Scientist: The target is a PqqD family protein, with this sequence: MKYTKEQIEEWKRKHGDLFEITVEGKGCILHRPTRQDLSYVSVLKDPIKMSETMLNQLWVVGDEEIKTDDSLFLAAIQKMQEVLEVKEAEIKKL

The starting minibinder is: SVEEIIEVAEKEFRQMFRKLDRRLKRAKSGRERRRIRREARQLKKFERWMFRELERLRREEEEERQ

The predicted pose of the binder on its target:
């Protein structure tokens, strides 16, 4: 773990829910989209720009190569979408 | 409001899918058609993800008003 519990708790307080993505040994921490993030992205007219902007909007900390290397970026976008699906399944717990 | 964001997103995705459909109709090879269909599938995944988040936020707004 690269980060202290104190850092994680500070980021949770500032951003809300956090989740970690690992792609080919590189990692980052993202936060769940806010209303403002979704509003900002929804007016973009290009799918690649939308994905790129969303990753940047949700970014808390991580290996910058994920944002600049095309292979890592595409994998991160896919993982970002999958993480939210897992959270949906856990919501069904009582 | 989240409803306004949903309306905008619906319009923008509709336009993007129309552009992909036009490209598919004009494609000259099977390789090009497969590429365009792959792009459409990826866009559909992103769309589903965005609307799931927007629906979550809509429900939160409604709960706050009650």
């Amino acid at each position: 773990m690269k980060y202290t519990k104190e850092q994680i708790e500070e980021w949770k307080r500032k951003h809300g829910d956090l989740f970690e993505i690992t792609v080919e040994g590189k990692g980052c921490i993202l936060h769940r989209p806010t209303r403002q993030d979704l509003s900002y992205v929804s007016v973009l007219k290009d799918p690649i720009k939308m994905s790129e902007t969303m990753l940047n909007q949700l970014w808390v900390v991580g290996d910058e190569e994920i944002k600049t290397d095309d292979s890592l970026f595409l994998a991160a976008i896919q993982k970002m979408q999958e993480v939210l699906e897992v959270k949906e399944a856990e919501i069904k717990k009582l | 409001s989240v409803e306004e964001i949903i309306e905008v997103a619906e319009k923008e995705f509709r336009q993007m899918f129309r552009k992909l459909d036009r490209r598919l109709k004009r494609a000259k090879s099977g390789r090009e058609r497969r590429r365009i269909r792959r792009e459409a599938r990826q866009l559909k995944k992103f769309e589903r993800w965005m609307f799931r988040e927007l629906e979550r936020l809509r429900r939160e707004e409604e709960e706050e008003r009650q």

Colleague: All structures and binding outcomes here are computed predictions, not measurements.

Scientist: What does V8T do, in the binder's first helix?

Colleague: Predicted affinity increases, so this variant becomes the reference. Valine only grazes target S42 and V43, while threonine rests against V43. A similarly sized side chain with a hydroxyl may suit this partly polar spot.

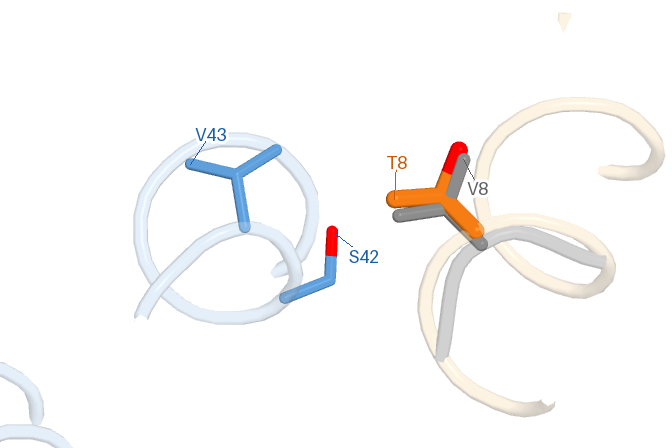
V8T near target S42 and V43, with the old side chain gray, the new one orange and target residues blue. Each close-up shows one of several predicted models, with close polar atoms joined by dashes; the text counts only contacts that most of the models share.

Scientist: And M16I, further along that helix?

Colleague: Predicted binding is weaker, so methionine stays. It lies against target K45, D46, P47 and M50, and isoleucine loses D46. The shorter, branched side chain probably follows this loop less well.

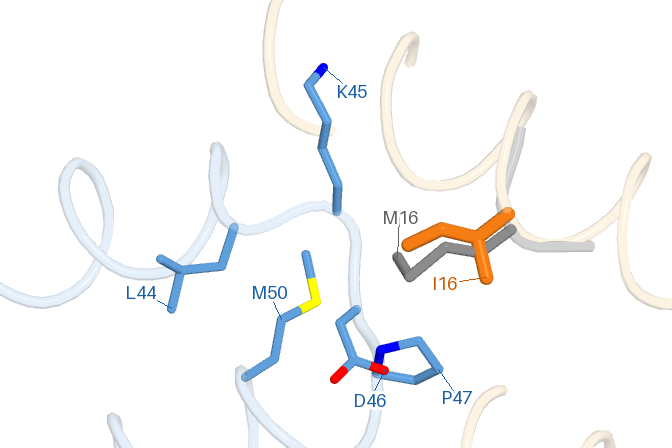
M16I beside target K45, D46, P47 and M50.

Scientist: What about E12Y?

Colleague: It is expected to be a much weaker binder. Glutamate forms a salt bridge with target K45. With tyrosine, the binder cannot be placed reliably, so the new contacts are unknown, though the ring may be too bulky.

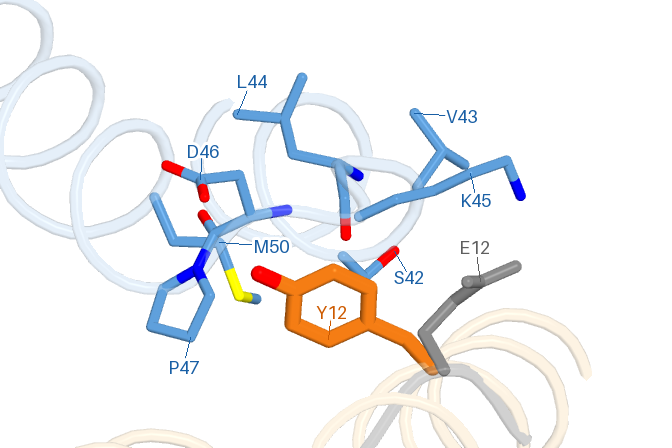
E12Y laid onto the earlier design's pose, near target S42 through P47 and M50.

Scientist: And E12N at the same position?

Colleague: Predicted binding is stronger, and N12 joins T8 in the reference. Asparagine gives up the salt bridge but still touches target K45 and hydrogen-bonds to the backbone of target S42. That bond may outweigh both the lost charge pair and the contacts that binder W49, E53 and R56 shed elsewhere.

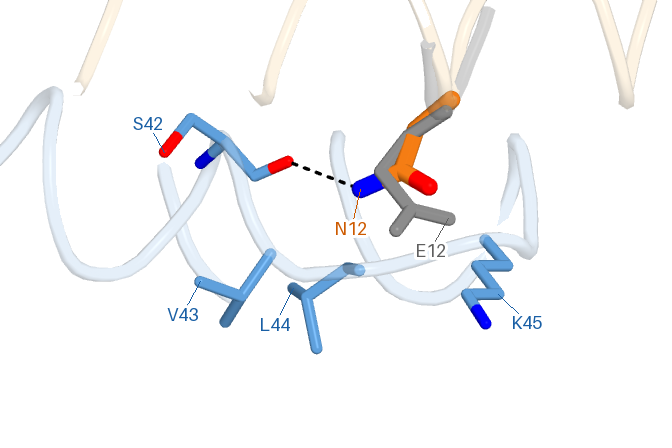
E12N with target S42, V43, L44 and K45.

Scientist: How does I5T fare, near the start of the first helix?

Colleague: Predicted affinity decreases. Both side chains meet target S39, and binder E53 gains contact with target L38, so the contacts don't explain the drop. Threonine's smaller nonpolar surface may matter.

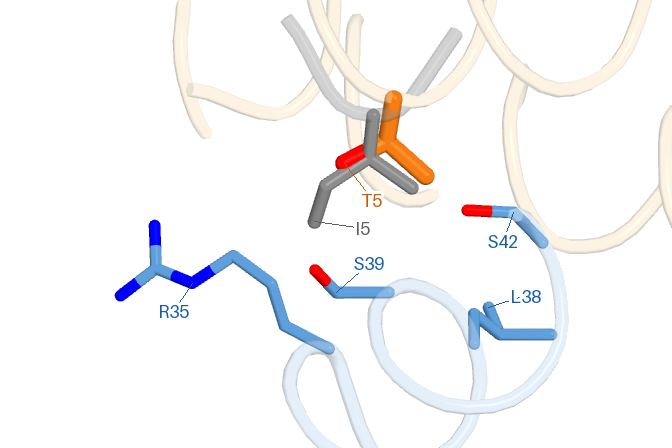
I5T among target R35, L38, S39 and S42.

Scientist: What happens with Q15E?

Colleague: The mutation is predicted to be harmless but brings no gain, so Q15 stays. Glutamine only brushes target K45, and glutamate makes no lasting contact despite its complementary charge. Binder R52 also loses touch with target E88.

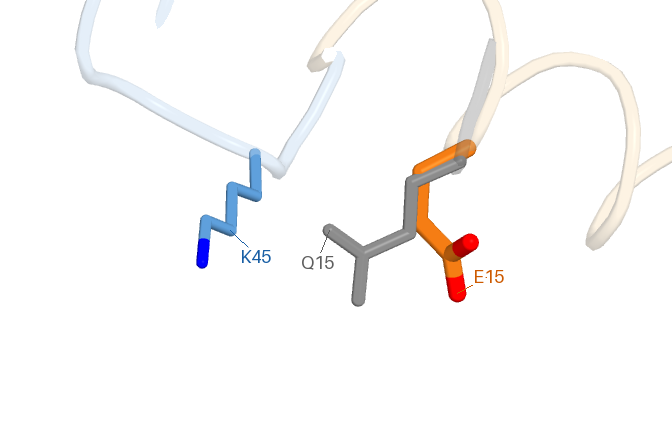
Q15E and target K45.

Scientist: Back at position 5, what about I5H?

Colleague: Predicted binding is far weaker. Isoleucine sits against target S39, whereas the histidine variant has no dependable bound arrangement. A polar ring may fit poorly against this target helix.

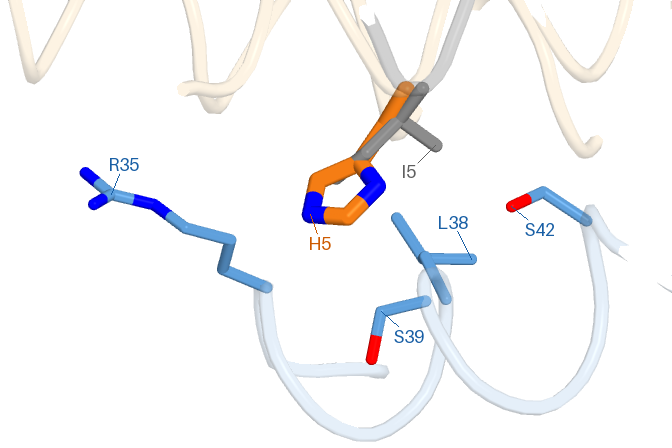
I5H with target R35, L38, S39 and S42.

Scientist: And V2K, at the binder's N-terminal end?

Colleague: This is predicted to be very harmful. Valine leans on target R35, and lysine hardly touches it, plausibly because the positive charges repel. Contacts also shift around binder E53 and R56.

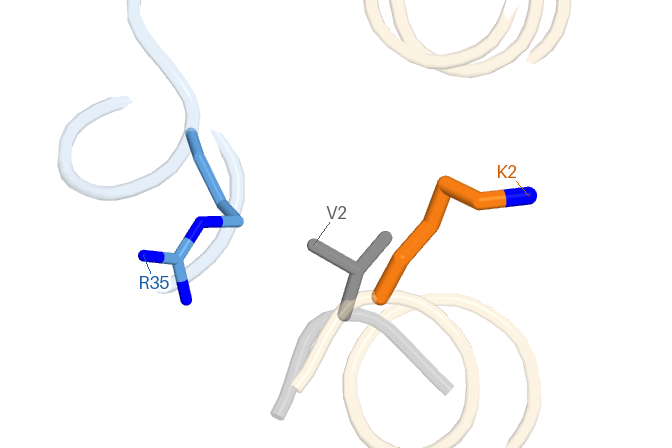
V2K next to target R35.

Scientist: In the second helix, what does E61Q do?

Colleague: Predicted affinity is essentially unchanged, and the reference keeps E61. Its salt bridge with target R35 disappears, while binder E53 picks up target L38 and binder R56 hydrogen-bonds to the backbone of target P33. Either the bridge contributes little or those gains offset it.

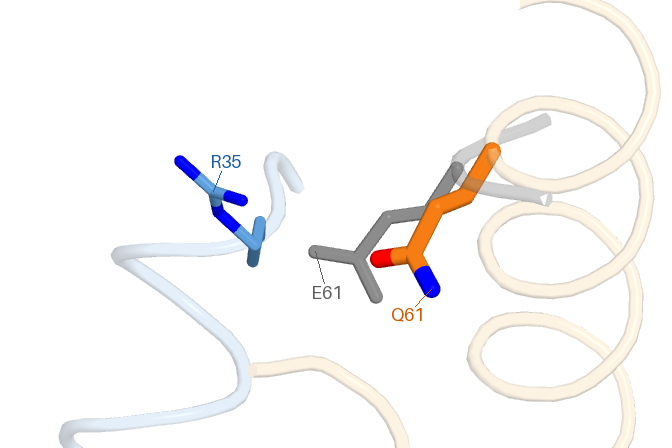
E61Q and target R35.

Scientist: How about R56E?

Colleague: Predicted affinity decreases sharply. Binder R56 lies against target R32 despite their like charges, so glutamate might look attractive, yet it scarcely reaches R32. Arginine's long side chain seems to provide packing that matters more than the repulsion.

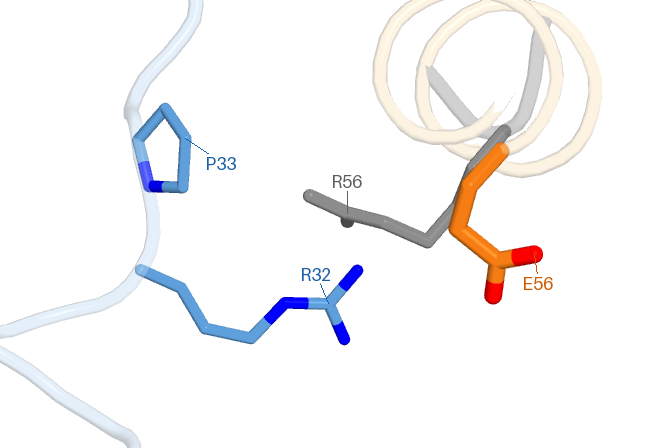
R56E beside target R32 and P33.

Scientist: And R56G?

Colleague: That variant is also expected to bind much more weakly. Glycine keeps no steady hold on the target, and binder E53 loses its packing against target R32. This again suggests that reach matters, and glycine may also destabilize the helix.

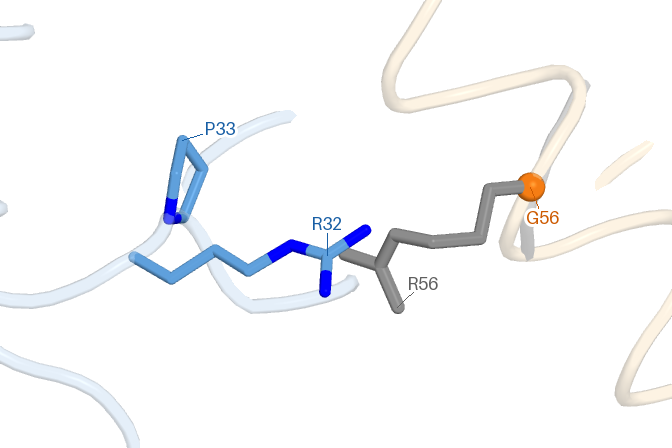
R56G beside target R32 and P33.

Scientist: What does F46Y do?

Colleague: Predicted binding is much weaker. Phenylalanine nestles among target V41, M50, M54 and Q81. Tyrosine keeps both methionines and hydrogen-bonds to the backbone of target M50, but loses V41 and Q81. Accommodating the hydroxyl probably shifts the ring within this largely nonpolar pocket.

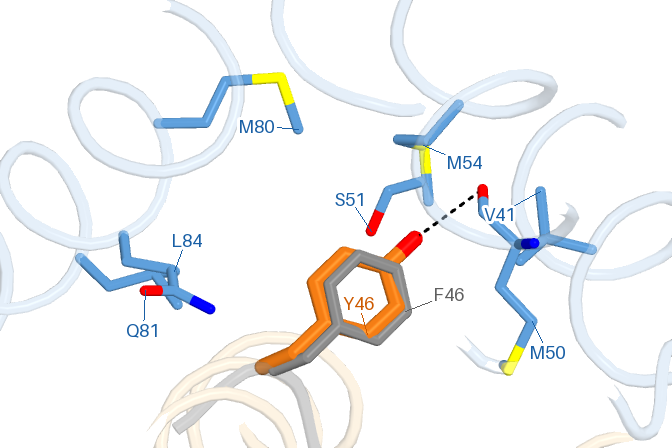
F46Y among target residues including V41, M50, M54 and Q81.

Scientist: And E53K?

Colleague: It is predicted to be severely harmful. Glutamate forms a salt bridge with target R32 and touches target P33, although the target's negative E88 is close. No trustworthy placement emerges for the lysine variant, but replacing attraction to R32 with repulsion is a likely cause.

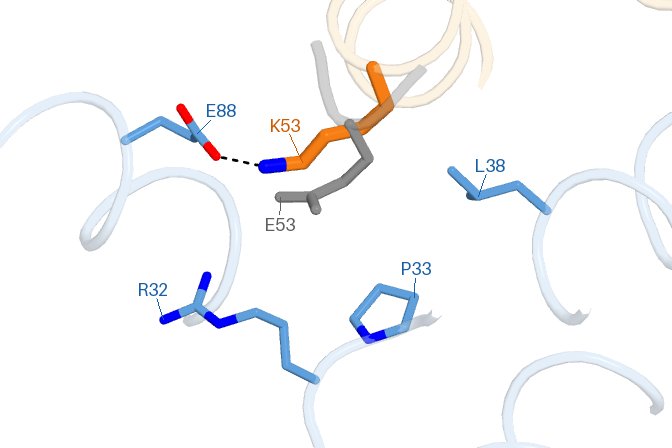
E53K with target R32, P33, L38 and E88.

Scientist: What comes of I5L?

Colleague: Predicted affinity decreases greatly. Leucine still meets target S39, but binder M50 loses contact with target L38. Since threonine and histidine also fall short, the position seems to need isoleucine's shape as well as its nonpolar character.

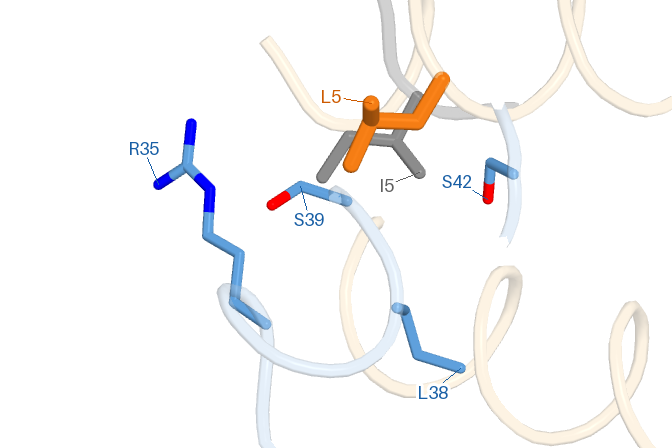
I5L among target R35, L38, S39 and S42.

Scientist: What if T8V restores the starting residue?

Colleague: The variant is expected to be a weaker binder, so T8 remains. Both residues contact target V43 here, so packing alone doesn't explain the difference, but the preference for threonine holds with binder N12 present.

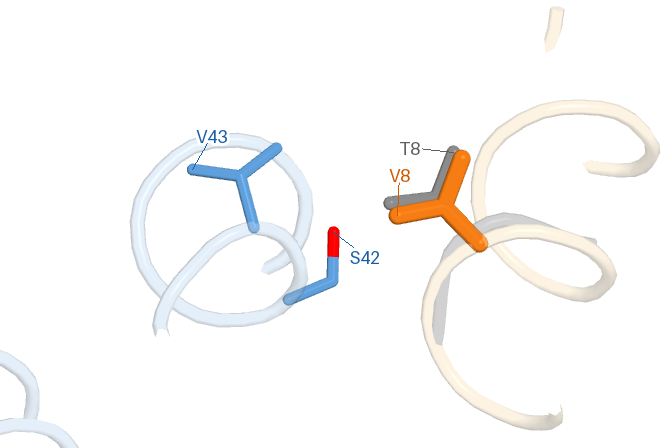
T8V near target S42 and V43.

Scientist: How does W49M fare, in the second helix?

Colleague: It is predicted to be helpful, and M49 enters the reference. Tryptophan spans target P33, M54, L58, M80 and L84, while methionine keeps M54 and L84 and adds Q81. Elsewhere, binder I5 gains target L38, binder T8 gains target S42, and binder R56 bonds to the backbone of target P33. The smaller, flexible side chain may let both helices settle more closely.

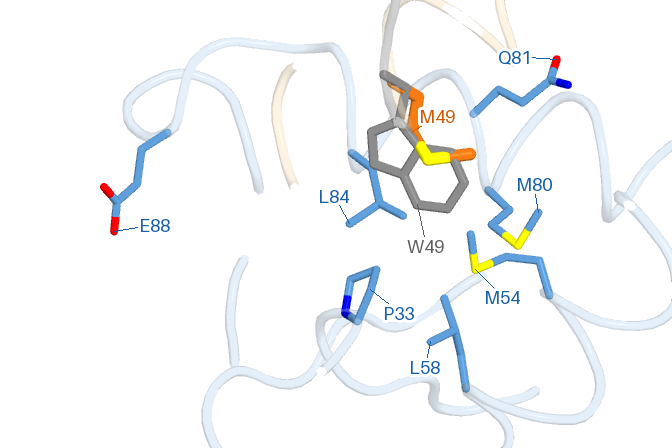
W49M with target P33, M54, L58, M80, Q81 and L84.

Scientist: And A9R, in the first helix?

Colleague: Predicted binding is far weaker. Alanine and arginine both just skim target S42, and binder E53 gains target L38, so the contacts offer no clear reason. A large, charged side chain may be hard to accommodate here.

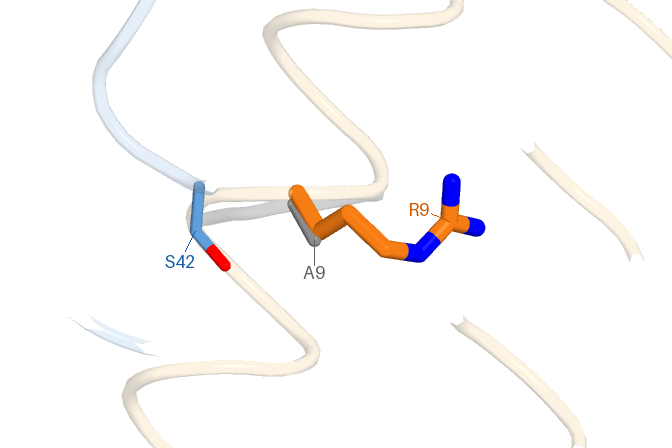
A9R next to target S42.

Scientist: What does Q15E do with binder M49 in place?

Colleague: Predicted affinity again holds about level, and Q15 stays. Its faint contact with target K45 vanishes on changing to glutamate, suggesting that this position contributes little.

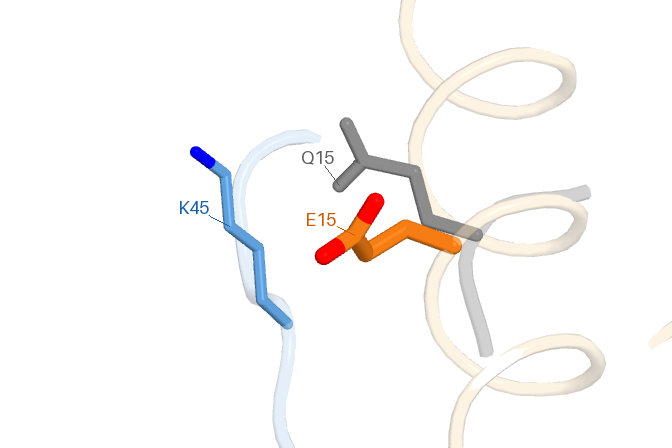
Q15E near target K45.

Scientist: Which design comes out best overall?

Colleague: The one carrying V8T, E12N and W49M, which is expected to be a far stronger binder than the start and has a confidently modelled interface. Its sequence is: SVEEIIETAEKNFRQMFRKLDRRLKRAKSGRERRRIRREARQLKKFERMMFRELERLRREEEEERQ

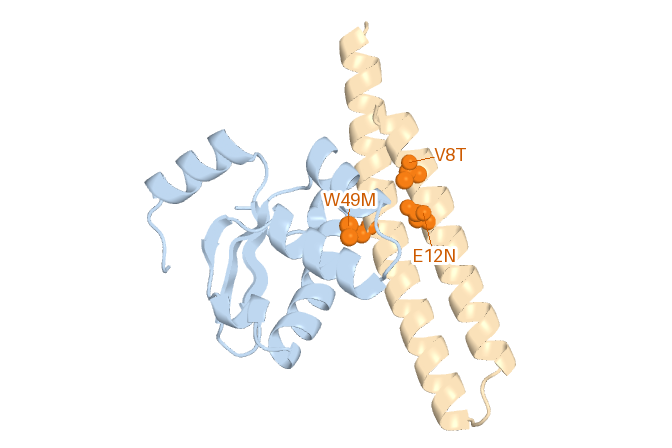
The final complex, with the target pale blue, the binder pale orange and binder T8, N12 and M49 as orange spheres.

Scientist: So what does this target want from a binder?

Colleague: The predictions favor a closely fitted nonpolar center. On the binder's second helix, that means phenylalanine at 46 against target V41, M50 and M54, and flexible methionine in preference to tryptophan at 49, against target M54, Q81 and L84. Binder F13, L43, M50, L54 and L57 add nonpolar contacts, though no variant tests them. Beside target R32 and P33, the favored residues are glutamate at 53 for a salt bridge and arginine at 56 for packing and a backbone hydrogen bond.

On the first helix, the predictions favor valine at 2 against target R35, isoleucine at 5 against target L38 and S39, and methionine at 16 along target K45 to P47. Small polar residues suit the area around target S42 and V43: threonine at 8, and asparagine at 12 to bond with the backbone.

They argue against bulky residues at binder positions 9 and 12, positive charge at 2 and 53, shorter side chains at 16 and 56, and even the modest changes I5L and F46Y. Charge pairing alone is a poor guide, since the salt bridges from binder E12 and E61 can each be given up without a predicted penalty when the replacement fits.